The target is a SpoIIAA-like protein.

Target sequence: MNSLPLAKETLYFQSAVGKLYYHPSGFVRLAWSAEPASLELIKSFYEQVLALLLNSNARKILSEHGGRAPLTGSAQQWIIESWLPRAMSQARTRHCAIVEGANPLHRLSTQSVLSVAPSDFISQRFSTNEAAEQWLVKIAI

Starting minibinder sequence: GEEEEEEEDERELRRMLKAFLENFREIIREGEENGVSPDEVRDVLIGFIKRFLRKMKKFMKKRRERQ

Computed backbone of the complex, before any changes:
């Protein structure tokens, strides 16, 4: 057997936007669907992410982008100006591993949003879930 | 004191502008490497510029409030 048994994740929430899991290694995982979604559904999904971070005491995020297109500018602005500051202050979130999706416009757009995030919010992009998970697990929080 | 705070604010501003320019160039480079159309790159850059300007506005507001 070339792989070890992995601890089971718990599905916390799902919607047309995607699925949200708690990983017992101390991070939350966002598995984004490729379906377009309204601003209200995007906000609702992110509020569930914040709730899970708070309820589980996790401080780290793994975001799998899959095949989705970029979020709208209004969603991106809301994430940066409203959601992220709350995640950082309330849940003490400081790390986000991004598993890059197949859509190159989404990858470029994600880079542009993260480049204006606060300097103490650390994000890194990965091509695989395994690399992203390894990076998050090595962070001692 | 006040003079040391102003020097630190100037260093932070220079770091922000340097990072902005580096990221601006990187967005263009990655767009070209990944076959993103010029119109799509432009739209990403416009959003990036708008977000940076909002970040700058907040920085300047905080600076004024300390004085």

All structures and binding changes described here are computed predictions, not measurements.

Weaker or stronger: the binder with asparagine in place of Glu26 and arginine in place of Lys58? Stronger, the model predicts. On the binder's first helix, position 26 only grazes the target's Gln111 before and after. On the second helix, Lys58 hardly reaches the target's Glu81, whereas arginine rests against it and forms a salt bridge. That charge pairing is the likelier source of the gain, though neither mutation is tested alone. This variant becomes the baseline.

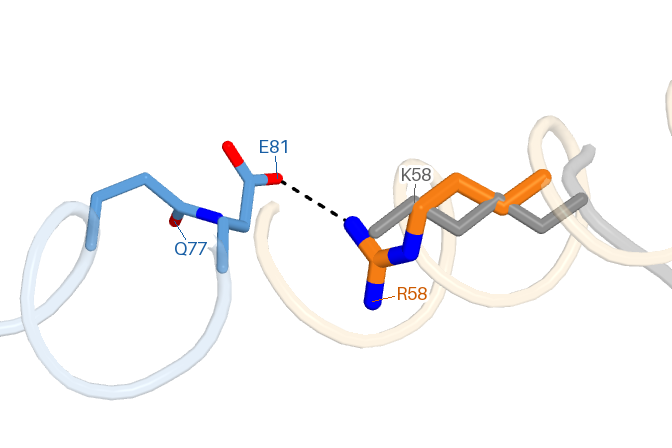
Arginine (orange) in place of the binder's Lys58 (gray), with the target's Gln77 and Glu81 in blue. The close-ups each come from a single predicted structure, whose polar contacts are dashed; the text counts only contacts that most of the models share.

If you tried valine in place of Glu40 and tyrosine in place of Lys55 in the binder, what would you anticipate? A large decline in predicted binding. In the baseline's second helix, Glu40 lies against the target's Leu105, and Lys55 donates a hydrogen bond to the backbone of the target's Val116. The variant cannot be placed reliably on the target, so its contacts are unknown. Tyrosine may fail to reproduce that bond, and valine is a poorer helix former. Both mutations are dropped.

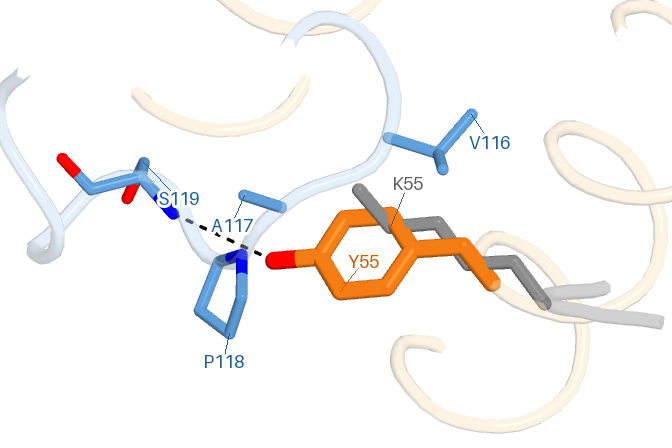
Tyrosine in place of the binder's Lys55, with the target's Val116, Ala117, Pro118 and Ser119.

Suppose the binder had threonine in place of Ile27 and asparagine in place of Arg54. Would it bind more poorly? Yes, far more poorly, by prediction. The baseline's Ile27 covers the target's Leu108 and Ser112, while its Arg54 hydrogen-bonds to the target's Gln77. No dependable arrangement emerges for the variant. Plausibly threonine offers too little nonpolar surface, or asparagine too little reach. The baseline stands.

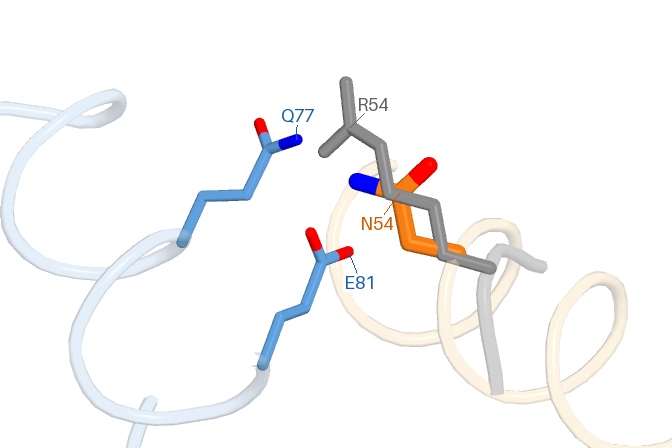
Asparagine in place of the binder's Arg54, with the target's Gln77 and Glu81.

Is the binder weaker or stronger with leucine in place of both Phe48 and Arg51? Much weaker in the model. Phe48 meets the target's Ser112 and Val116, but Leu48 keeps only Ser112. Leu51 still lies against the target's Val113 and Val116, and also touches Gln76 and Gln77, yet cannot make arginine's hydrogen bonds to Gln76 and Ser112. Packing on the target's Leu108 also thins. The missing hydrogen bonds are a reasonable suspect, and the variant is set aside.

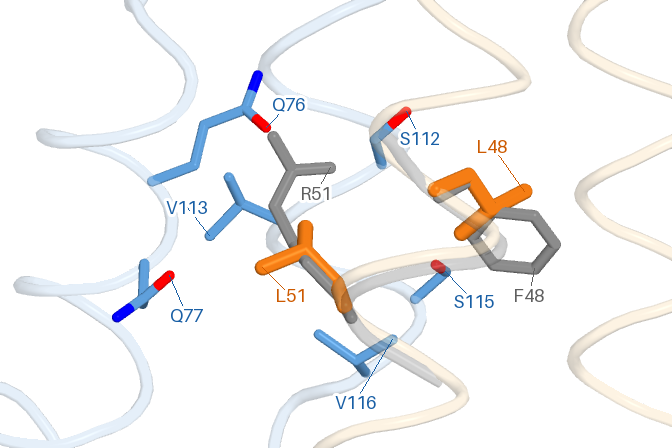
Leucine in place of the binder's Phe48 and Arg51, with target residues including Gln76, Ser112, Val113 and Val116.

What would you expect from aspartate in place of the binder's Asn34 and glycine in place of its Arg51? A decline in computed binding. Asp34 turns a hydrogen bond with the target's Arg107 into a salt bridge and also touches Pro104. Glycine, however, gives up nearly all of Arg51's contacts, and the binder's Lys55 loses its bond to the target backbone. These losses, perhaps with glycine's tendency to loosen a helix, seem to outweigh the new charge pair. Neither mutation is kept.

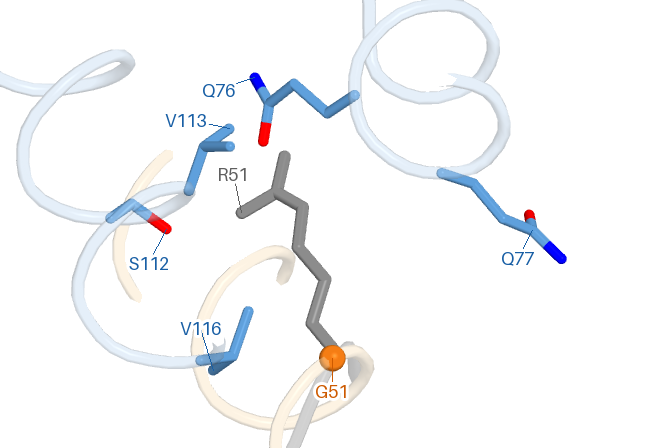
Glycine in place of the binder's Arg51, with the target's Gln76, Gln77, Ser112, Val113 and Val116.

Suppose leucine stood in place of the binder's Glu30. Would binding suffer? Yes, it is predicted to suffer greatly. From the first helix, Glu30 forms a salt bridge with the target's Arg125, hydrogen-bonds to its Gln111 and leans on its Leu108. Leucine can supply neither polar interaction, and the model finds no convincing way to seat this variant. As the only mutation, it points to a real need for the carboxylate here, so Glu30 stays.

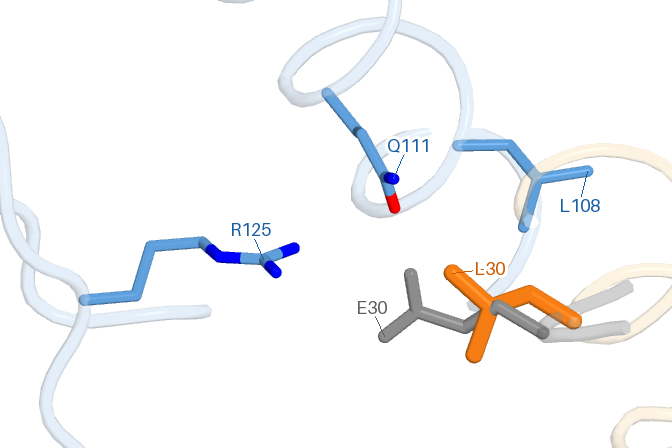
Leucine in place of the binder's Glu30, with the target's Leu108, Gln111 and Arg125.

Weaker or stronger: the binder with threonine in place of Asn23 and leucine in place of Phe48? Much stronger, according to the prediction. Asn23 touches the target's Ser115, while threonine, with its methyl-bearing branch, meets Gln111 as well. Leu48 again keeps the target's Ser112 and lets go of Val116. Elsewhere, the binder gains contact with the target's Pro104 and loses some with Leu108.

Threonine's extra packing may help, but the contacts do not fully explain so large a gain, and the credit cannot be divided. Since Leu48 is acceptable here, the earlier double-leucine decline more probably traces to position 51. Both mutations enter the baseline.

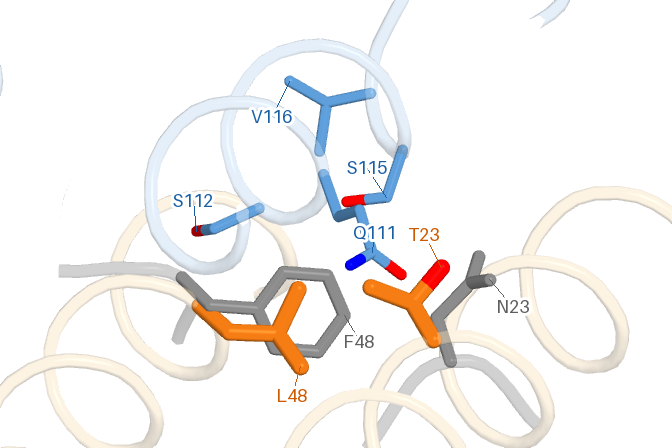
Threonine in place of the binder's Asn23 and leucine in place of its Phe48, with the target's Gln111, Ser112, Ser115 and Val116.

If you tried lysine in place of the binder's Arg51, what outcome would you anticipate? An improvement in modelled binding. Lysine preserves the hydrogen bonds to the target's Gln76 and Ser112 and the packing against Gln76, Val113 and Val116, and now also nestles against Ile80 and Ser112. The binder's Ile27 eases away from that serine. A slim, flexible chain with a charged tip apparently suits this partly polar, partly greasy site, offering bonds that leucine and glycine cannot. Lys51 is carried forward.

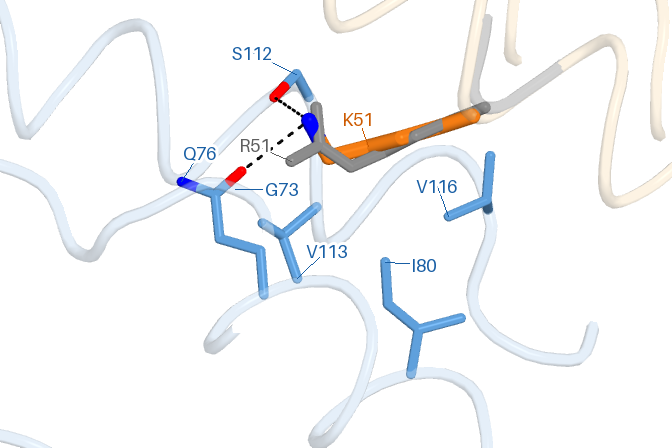
Lysine in place of the binder's Arg51, with target residues including Gln76, Ile80, Ser112, Val113 and Val116.

Suppose the binder carried aspartate in place of Glu40. Would it be a poorer binder? No, it is predicted to be about as good as before. Both acidic side chains rest on the target's Leu105, so this contact does not appear to need glutamate's extra length. The baseline keeps Glu40.

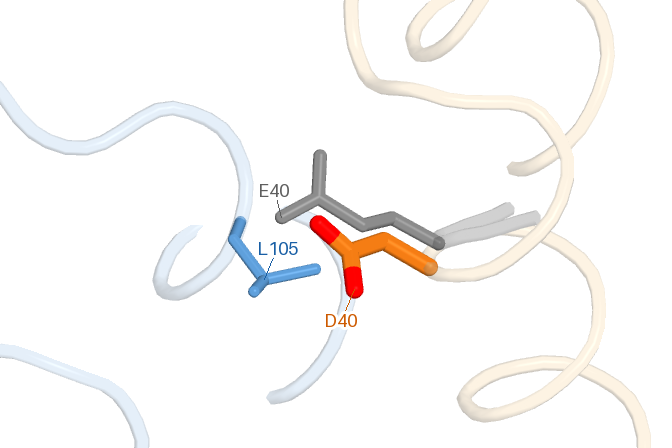
Aspartate in place of the binder's Glu40, with the target's Leu105.

Does the binder come out weaker or stronger with phenylalanine in place of Ile27 and glutamine in place of Arg58? Far weaker, as computed. Ile27 by now only brushes the target's Leu108 and Ser112, and the larger ring presses on both. Meanwhile the binder's Val36 loses Leu108, and its Glu30 gains a salt bridge with the target's Arg107. Neutral Gln58 forfeits the salt bridge to the target's Glu81. Either that loss or a shift forced by the ring could be responsible. The baseline is unchanged.

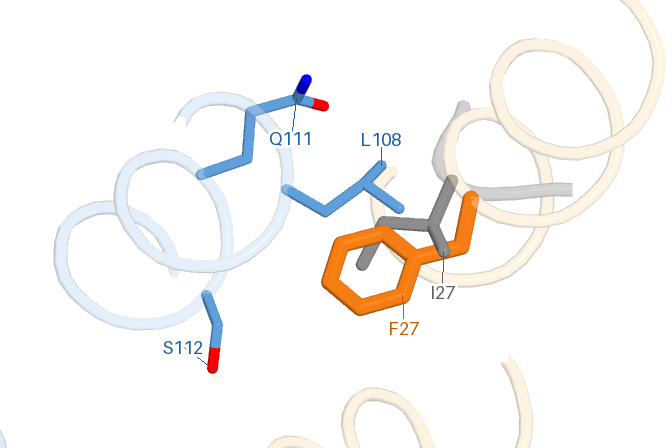
Phenylalanine in place of the binder's Ile27, with the target's Leu108, Gln111 and Ser112.

What would you anticipate from isoleucine in place of the binder's Leu21? Essentially no change in predicted binding. This first-helix position makes no lasting contact with the target in either form, and the two side chains are similarly hydrophobic. Leu21 remains.

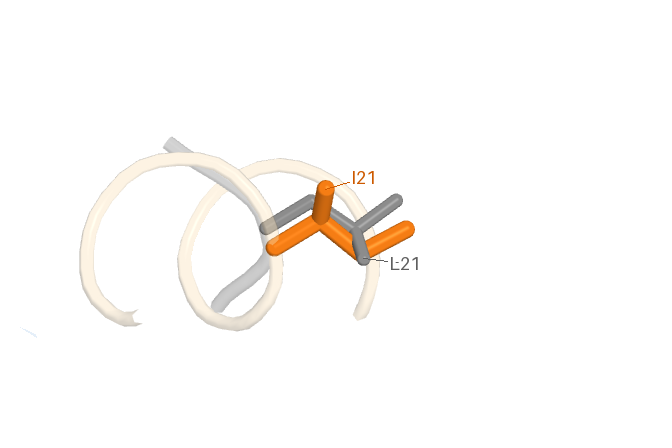
Isoleucine in place of the binder's Leu21, with no target residue near enough to show.

Suppose the binder had lysine in place of Ala19 and arginine in place of Ile46. Would it bind less well? No, about equally well in the model. Lys19 settles against the target's Ser115, which alanine only skims, while position 46 on the second helix has no consistent target partner either way. The added contact brings no evident benefit, and neither mutation is adopted.

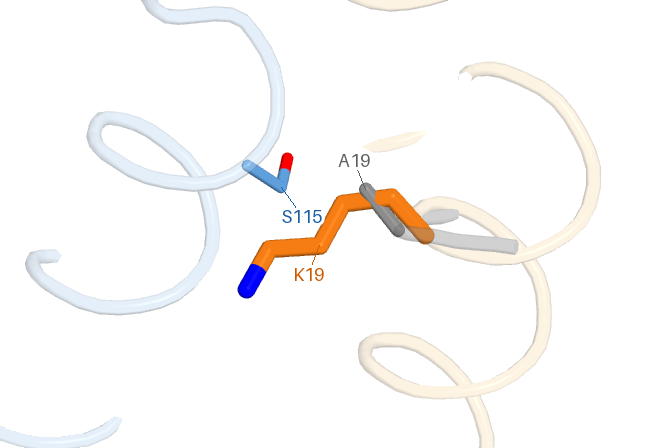
Lysine in place of the binder's Ala19, with the target's Ser115.

Weaker or stronger: the binder with lysine in place of Glu12 and tyrosine in place of Arg54? Weaker, by prediction. Position 12 loses only a faint touch on the target's Ser119. In the current baseline, Arg54 lies on the target's Gln77 and forms a salt bridge with Glu81; tyrosine lies against the target's Ile80 and Glu81 but has no charge to offer. The bridge from the binder's Glu30 to the target's Arg125 also disappears. Lost charge pairing probably explains the decline, and the variant is discarded.

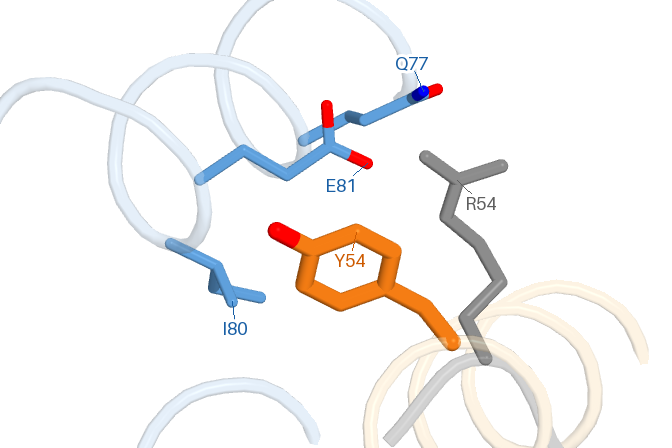
Tyrosine in place of the binder's Arg54, with the target's Gln77, Ile80 and Glu81.

If you gave the binder lysine in place of Ala19 and alanine in place of Asp39, what would you expect? Much the same computed binding. Lys19 again reaches the target's Ser115, and neither residue at position 39, on the second helix, engages the target steadily. This reinforces the impression that the Lys19 contact adds little. The baseline holds.

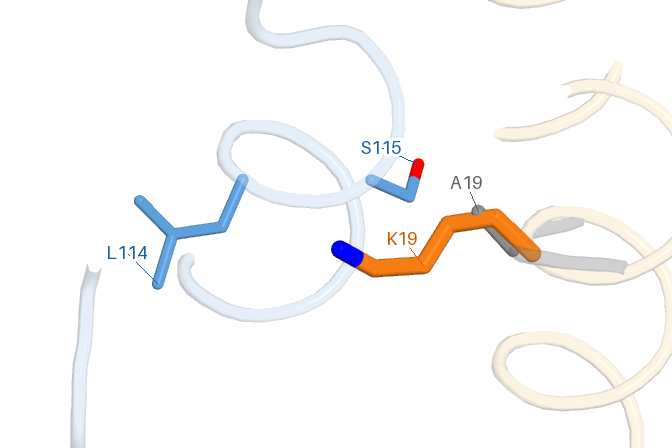
Lysine in place of the binder's Ala19, with the target's Leu114 and Ser115.

Suppose tyrosine were in place of the binder's Leu13. Would binding worsen? No, it is expected to stay about level. Neither side chain at this first-helix position keeps in contact with the target, so the ring presumably has nothing to grip. Leu13 is retained.

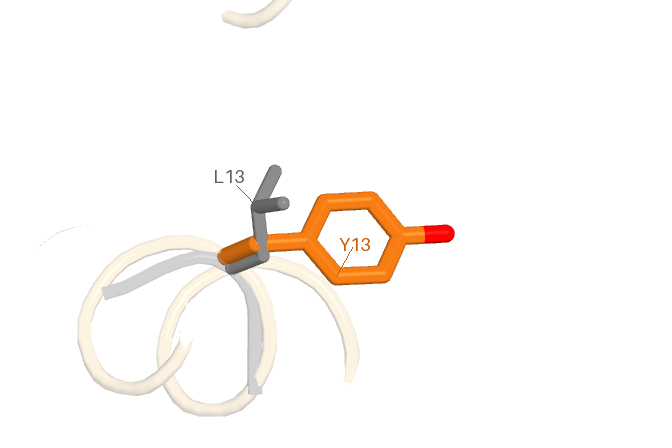
Tyrosine in place of the binder's Leu13, with no target residue close enough to draw.

Is the binder weaker or stronger with alanine in place of Asn34 and phenylalanine in place of Met60? Neither, the model suggests. Ala34 still touches the target's Pro104 but loses the hydrogen bond to its Arg107, and position 60 on the second helix has no regular target contact before or after. That hydrogen bond therefore looks dispensable. The mutations are not carried forward.

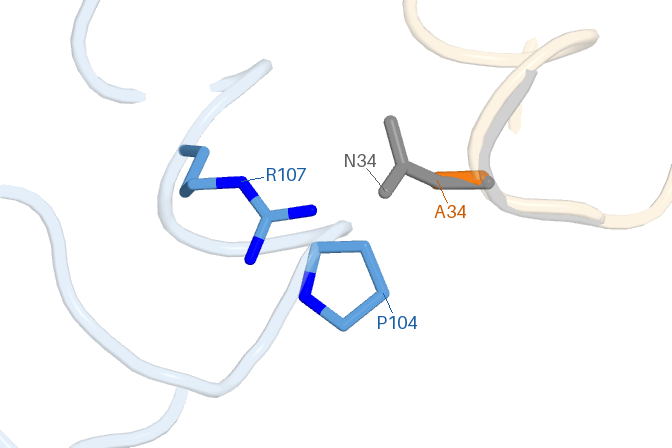
Alanine in place of the binder's Asn34, with the target's Pro104 and Arg107.

The best design overall has threonine in place of Asn23, asparagine in place of Glu26, leucine in place of Phe48, lysine in place of Arg51 and arginine in place of Lys58. It is predicted to bind far better than the starting design, and its interface is modelled with confidence.

Final sequence: GEEEEEEEDERELRRMLKAFLETFRNIIREGEENGVSPDEVRDVLIGLIKKFLRKMKRFMKKRRERQ

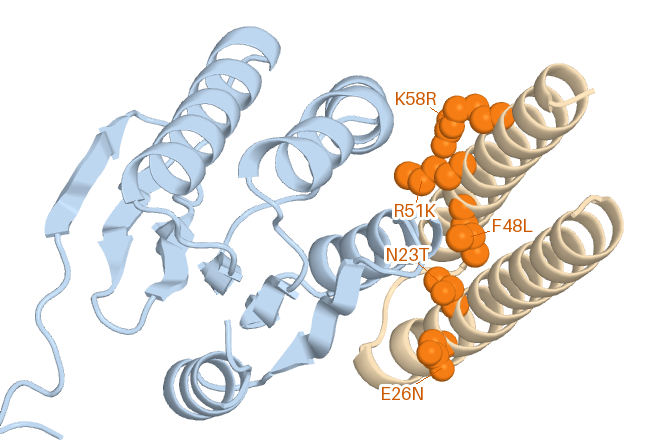
The final complex, with the target in pale blue, the binder in pale orange and the side chains that differ from the start as orange spheres.

Against this target, the predictions favor long, positively charged side chains along the binder's second helix. Lysine does best among the residues tried at position 51, bonding to the target's Gln76 and Ser112 while lying against its Ile80, Val113 and Val116. The binder's Arg54 and Arg58 pair with the target's Glu81, and its Lys55 bonds to the target backbone at Val116 and Ala117.

On the first helix, they favor glutamate at position 30, facing the target's Arg125 and Gln111. The binder's compact Thr23 and aliphatic Leu48 are favored as a pair, and its Val36 and Val44 give nonpolar cover to the target's Leu108. Either acidic residue serves at binder position 40.

The predictions argue against leucine at binder position 30 and, less directly because the mutations come in pairs, against uncharged residues at 51, 54, 55 and 58. Valine at 40 and threonine or phenylalanine at 27 also appear only in variants with much poorer predicted binding. The mutations tried at 13, 19, 21, 39, 46 and 60 offer no evident gain.